Changing a minibinder against Prevotella brunnea ferritin

The target is ferritin from Prevotella brunnea, with this sequence: MNISKKMQDAFNKQIIAEFWSSNLYMGMAFWLRQHGWRGFSDWMYRQSQEERGHALDMASYVLSRGGEVKMTAIENVPADWKGPEDIFEATFKHEQEVTSLINKLADVADEEKDRASQNFIAKYIDEQVEEESSVSEILDLFRQLPDHAISFIEKRLETQK

The minibinder starts from this sequence: SFEERYERIMRALRRIFALIKPLSRELQRLRSESGGSGDSPDAQEVERRLDAAEEIADRLLDQAFRVRKKMRQ

Nothing here is measured in the laboratory; every structure and every effect on binding is a computed prediction.

1. We begin with S32A in the binder's first helix, and predicted binding is essentially unchanged. Neither serine nor alanine makes a lasting contact with ferritin here, so removing the hydroxyl presumably takes nothing from the interface. The parent, meaning the best design so far and the basis for the next variant, remains the starting sequence.

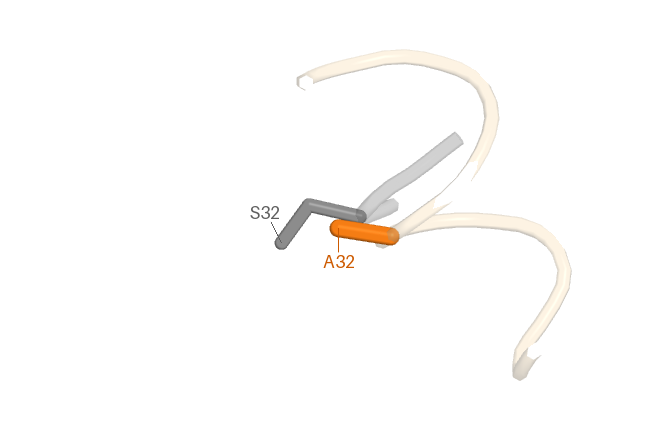
The S32A site has no target residue near enough to draw; in the close-ups, the old side chain is gray, the new one orange and target residues blue. Each close-up shows one of several predicted models, with close polar atoms joined by dashes; the text follows the consensus of the predictions, so the two can differ.

2. F17L/E54D is predicted to diminish binding sharply. In the parent, Phe17 on the first helix lies against the target's Pro146, His148, Ala149 and Phe152, and its backbone forms a hydrogen bond with His148. Glu54, on the second helix, also meets Phe152. The smaller replacements keep these partners, and binder Ile20 now reaches Phe152 too. Elsewhere, however, binder Tyr6 and Arg14 lose their hydrogen bonds to target Asp140 and Gln144, and binder Asp62 fits less closely against target Arg156. Leucine may fill the site less well than a flat aromatic ring, but we cannot separate its effect from that of the shorter acid. We keep the parent.

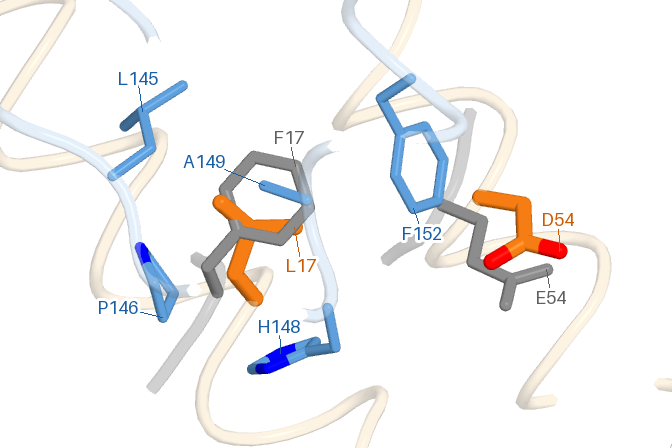
F17L and E54D are shown with target Leu145, Pro146, His148, Ala149 and Phe152.

3. With D62Q/F65Y, both on the second helix, predicted affinity decreases greatly. Glutamine still rests against the target's Arg156, but it lacks the charge for the salt bridge that Asp62 makes there. Phe65 sits among target Ile138, Leu141, Arg156, Leu157 and Gln160, and tyrosine gives up Ile138 and Gln160. A plausible reading is that its hydroxyl is awkward in this largely hydrophobic patch, although this variant alone cannot tell us which change matters. Neither goes forward.

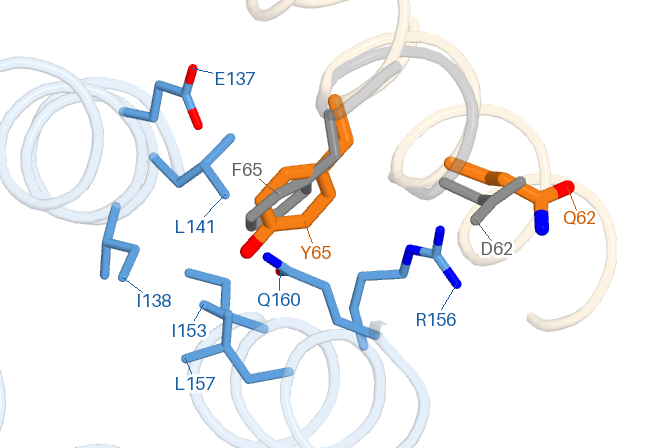
D62Q and F65Y appear beside target Ile138, Leu141, Arg156, Leu157 and Gln160.

4. M10S/K69L is predicted to be strongly deleterious. The parent's Met10 stretches from the first helix across target Leu141, Gln144 and Leu145, while Lys69 on the second helix only grazes target Glu137. The variant has no reliable bound arrangement, so we cannot assign it new contacts. Putting a small, polar serine where a nonpolar side chain meets the target's leucines is a likely cause, though K69L may contribute. The parent stands.

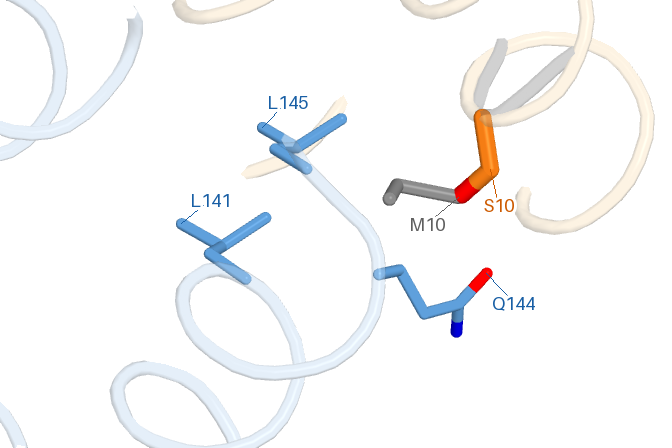
M10S is overlaid on the parent's pose, with target Leu141, Gln144 and Leu145.

5. For the single change L13P, predicted binding is greatly reduced. Leu13 makes a hydrophobic contact with the target's Leu145, which proline hardly reaches. The surrounding contacts also rearrange. Binder Met10 leaves target Leu141 and Leu145, and binder Phe17 gains Leu145 while its close fit against His148 is lost. New polar links, from binder Glu54 to target Lys155 and from binder Asp58 to target Arg156, do not compensate. Proline has no amide hydrogen to donate within a helix, so it probably distorts the first helix as well as removing a useful side chain. Leu13 stays.

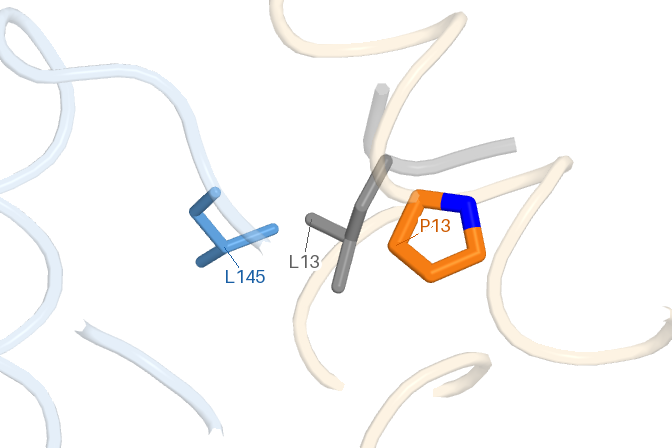
L13P is drawn next to target Leu145.

6. D58H, on the second helix, is predicted to boost binding. Asp58 lies along the target's Lys155 and forms a salt bridge with it. Histidine gives up that charge pair, stays against Lys155 and adds a contact with target Phe152. Further along the helix, binder Phe65 loses touch with target Gln160. The ring may help by covering more of the aromatic Phe152, and an exposed salt bridge can be worth little when water solvates both partners well. This variant becomes the parent.

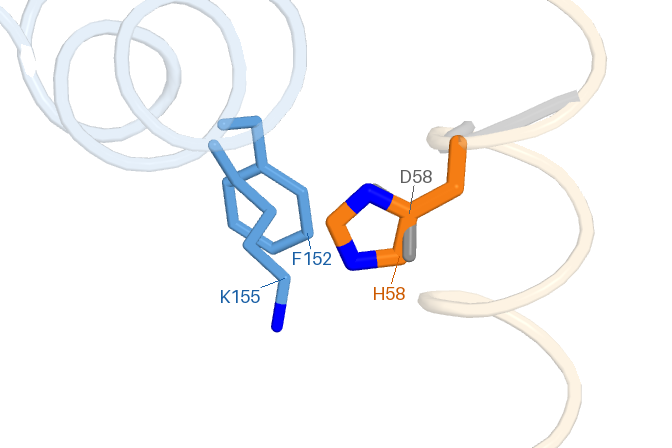
D58H is shown with target Phe152 and Lys155.

7. M10V/M71Q is predicted to be beneficial. Valine keeps the contact with target Gln144 but lacks methionine's reach to Leu141 and Leu145. Position 71, on the second helix, has no persistent target partner before or after. Binder Leu61 shifts from target Leu141 to Ile153, and the hydrogen bonds from binder Tyr6 and Arg14 disappear. Those bonds also vanish with F17L/E54D, so their loss alone is a poor guide to the outcome. A compact, nonpolar valine might let the helices settle differently, but the contacts offer no clear explanation, and neither change is tested alone. Both enter the new parent, alongside His58.

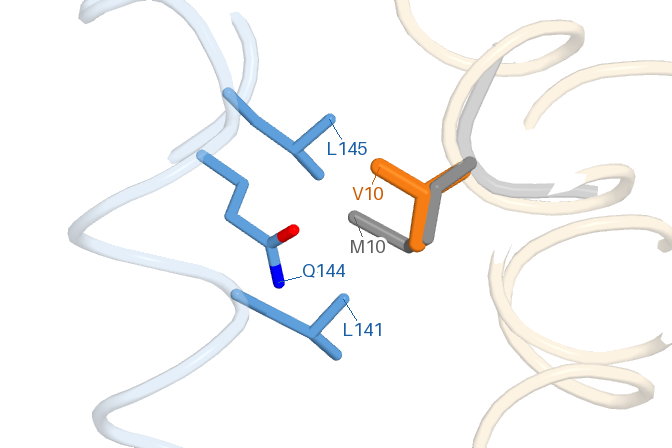
M10V appears with target Leu141, Gln144 and Leu145.

8. Predicted affinity decreases steeply with Y6K/L13K, a pair of changes on the first helix. In this parent, Tyr6 only brushes target Asp140, Leu141 and Gln144, whereas Leu13 still leans on Leu145. With the lysines in place, no dependable complex emerges. A charge beside the hydrophobic Leu145 is the natural suspect, and that would fit the loss seen when proline replaces Leu13. We cannot exclude a role for Y6K, and we retain neither change.

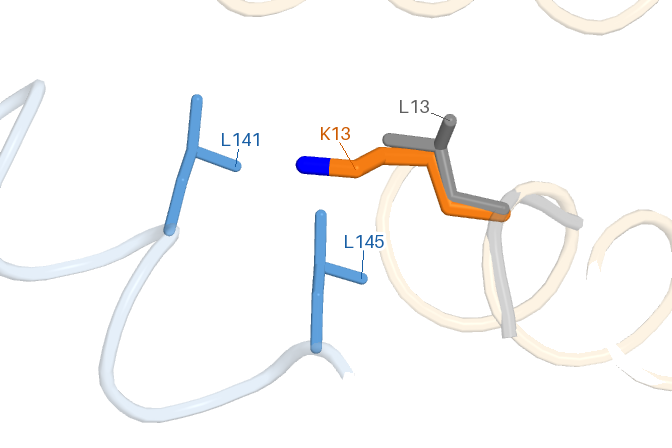
L13K is overlaid on the parent's pose beside target Leu141 and Leu145.

9. R14E/A57M is predicted to diminish binding severely. Binder Arg14 is now at the fringe of the interface, just skimming target Gln144 and Leu145, while binder Ala57 sits directly against target Phe152. The variant's placement on ferritin is too uncertain to read contacts from. Methionine may be too large for the space that alanine occupies, and reversing the charge at position 14 could disturb the binder or its approach to the target. The parent is kept.

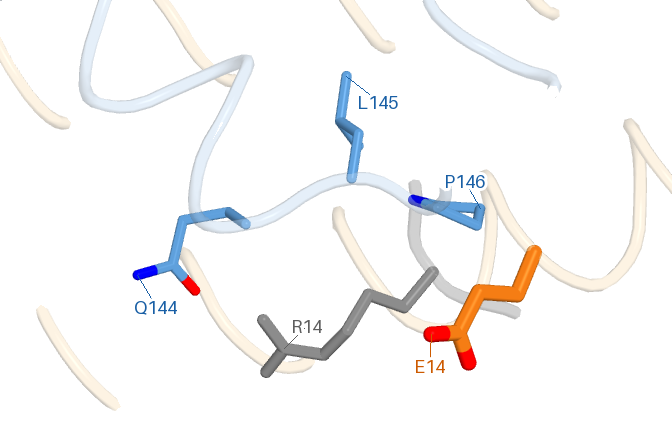
R14E is drawn with target Gln144, Leu145 and Pro146.

10. R72K, at the end of the second helix, is predicted to be neutral. Arg72 forms salt bridges with the target's Glu130 and Glu137 and also touches Ser133. Lysine preserves the salt bridges and drops the serine contact. This suggests that a positive charge on a long side chain is enough for this acidic patch. With no clear gain, the parent keeps arginine.

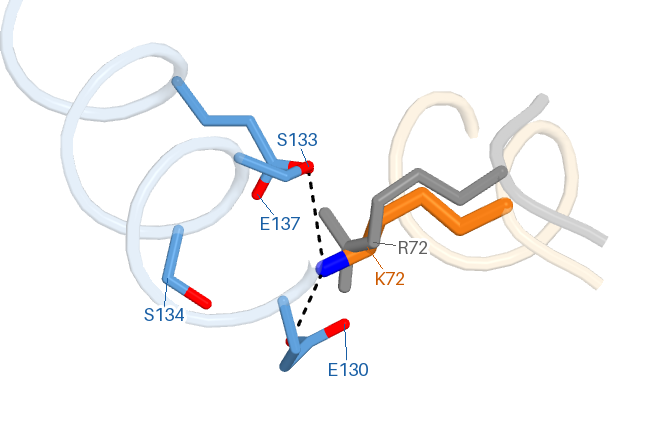
R72K is shown among target Glu130, Ser133, Ser134 and Glu137.

11. With D62V/K69E, predicted binding is about unchanged. Valine stays against target Arg156 without the salt bridge, and binder Leu61 now touches that arginine too. Neither lysine nor glutamate at position 69 holds a target contact. So the charge pair at position 62 appears dispensable, at least in this combination. That makes tyrosine the more likely source of the loss in D62Q/F65Y, although the replacement at 62 and the parent both differ. We continue from the same parent.

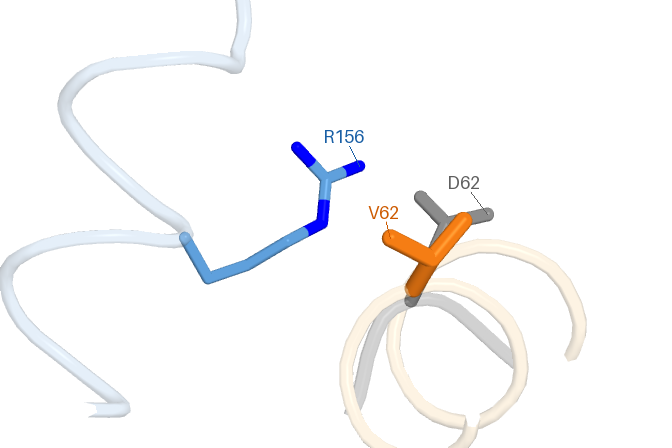
D62V appears beside target Arg156.

12. K21G leaves predicted affinity about where it is. Lys21, on the first helix, lies against the target's His148, and glycine retains only a faint contact. Since removing the whole side chain makes so little difference, we can infer that this contact contributes little. The change is not adopted.

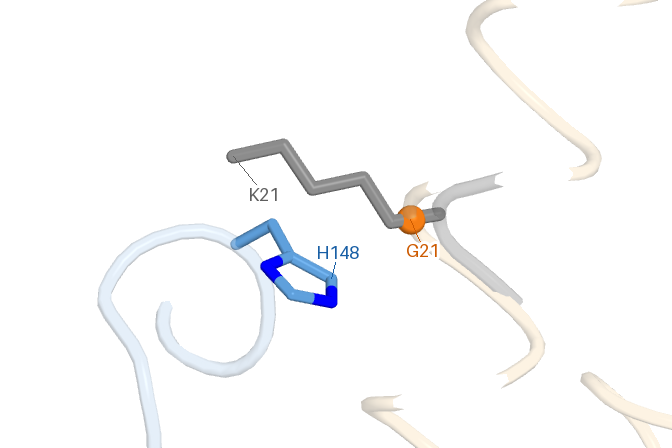
K21G is drawn with target His148.

13. The single change A57L is predicted to be highly deleterious. Leucine touches target Phe152 just as alanine does, and binder Arg14 even gains a hydrogen bond to the backbone of target Gln144. The contacts alone therefore do not account for the loss. Crowding is a reasonable inference, because a bulkier side chain could hold the second helix away from Phe152 or displace its neighbours. That would also fit the variant carrying methionine here. Ala57 remains.

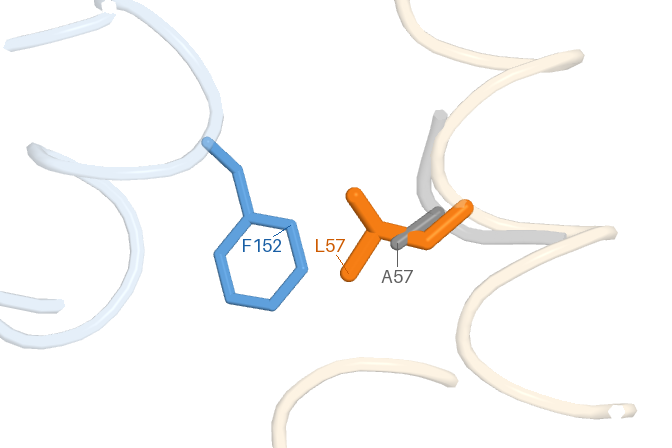
A57L is shown against target Phe152.

14. For R14E/F65P, predicted binding is drastically reduced. Binder Arg14 has only glancing contacts, but Phe65 is nestled among target Ile138, Leu141, Arg156 and Leu157. No trustworthy bound structure is obtained for the variant. Proline removes the aromatic ring and probably disrupts the second helix, which could be explanation enough. Notice that both variants containing R14E also change a residue in direct contact with the target, so its own effect remains unknown. We stay with the parent.

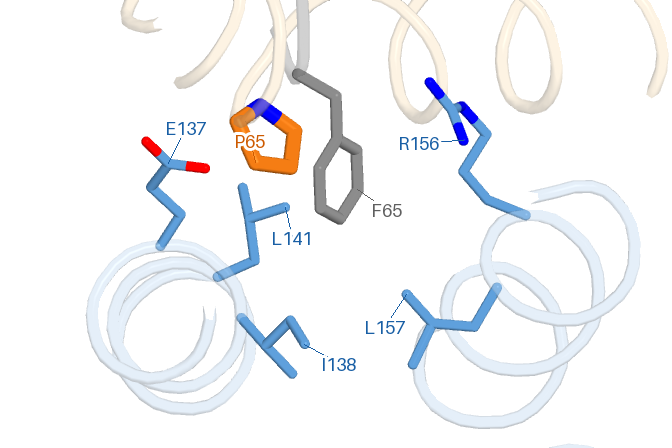
F65P is overlaid on the parent's pose, with target Glu137, Ile138, Leu141, Arg156 and Leu157.

15. E4A/H58E is predicted to be roughly neutral. Position 4, near the start of the first helix, stays clear of the target with either side chain. Glu58 lies along target Lys155 and restores a salt bridge, while positions 57 and 58 both lose contact with target Phe152. This refines our reading of D58H, since an acid can apparently do about as well as the ring. Perhaps glutamate's extra length suits Lys155 better than aspartate does, though E4A clouds the comparison. The parent keeps His58.

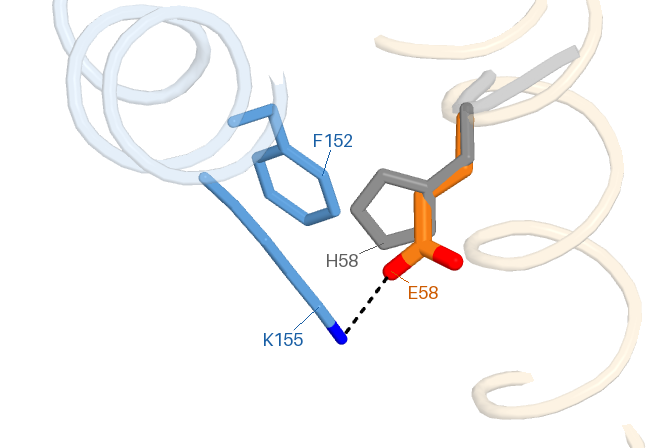
H58E appears with target Phe152 and Lys155.

16. With K21N/R72N, predicted affinity decreases. Asn21 still contacts the target's His148. Asn72 makes hydrogen bonds to target Ser133 and Glu137 in place of arginine's salt bridges to Glu130 and Glu137, and binder Arg68 picks up a salt bridge with target Asp140. Because position 21 tolerates glycine and position 72 tolerates lysine, the lost charge and reach at 72 are the likelier cause, although the pair is not separated. This variant is set aside.

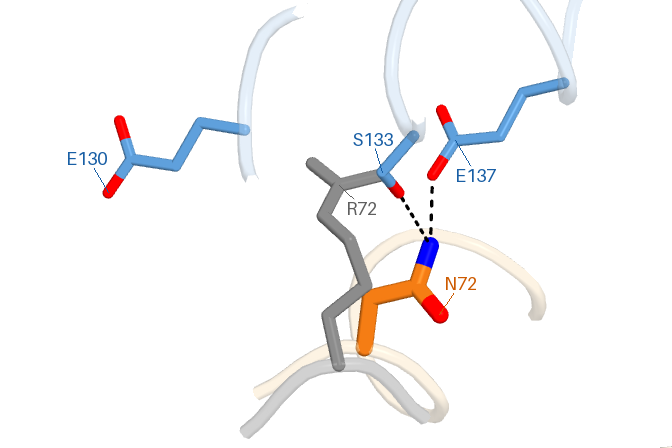
R72N is drawn with target Glu130, Ser133 and Glu137.

The best design overall is variant 7, which carries M10V/D58H/M71Q. Its interface is modelled with confidence, and its predicted binding is greatly improved over the start.

Its sequence is: SFEERYERIVRALRRIFALIKPLSRELQRLRSESGGSGDSPDAQEVERRLDAAEEIAHRLLDQAFRVRKKQRQ

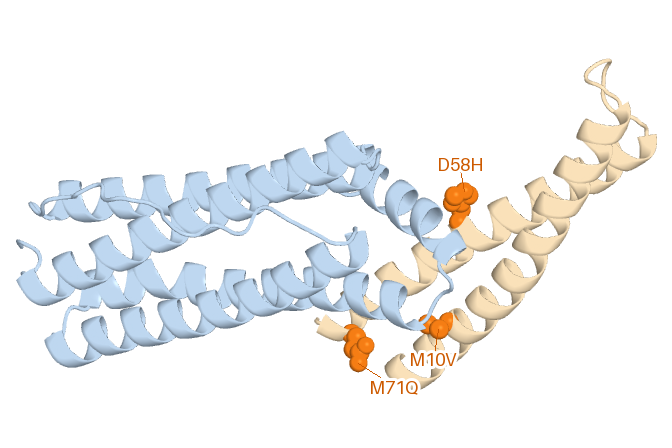
The whole final complex shows the target in pale blue and the binder in pale orange, with the side chains that differ from the start as orange spheres.

So what does this ferritin want from a binder? The predictions favor two unbroken helices presenting a largely hydrophobic face. On the first, they favor Phe17 against the target's Pro146, His148, Ala149 and Phe152, with Leu13 on target Leu145 and a nonpolar residue such as valine at position 10. On the second, they favor a small alanine at 57 beside target Phe152, and Phe65 among target Ile138, Leu141, Arg156 and Leu157. Binder Ile20 and Glu54 also border Phe152, and binder Leu61 meets Phe152 and Ile153, although none of them is tested alone.

Around that core, the predictions favor histidine or glutamate at binder position 58, facing target Lys155, and arginine or lysine at 72, facing target Glu130 and Glu137. Binder positions 21 and 32 look permissive, as do 4, 62 and 69 in some combinations.

The clearest things to avoid, by these predictions, are proline within the contacting stretch of a helix and extra bulk at position 57. Evidence from paired changes also argues against serine at 10, lysine at 13, tyrosine at 65, an uncharged residue at 72, and shrinking Phe17 and Glu54 together.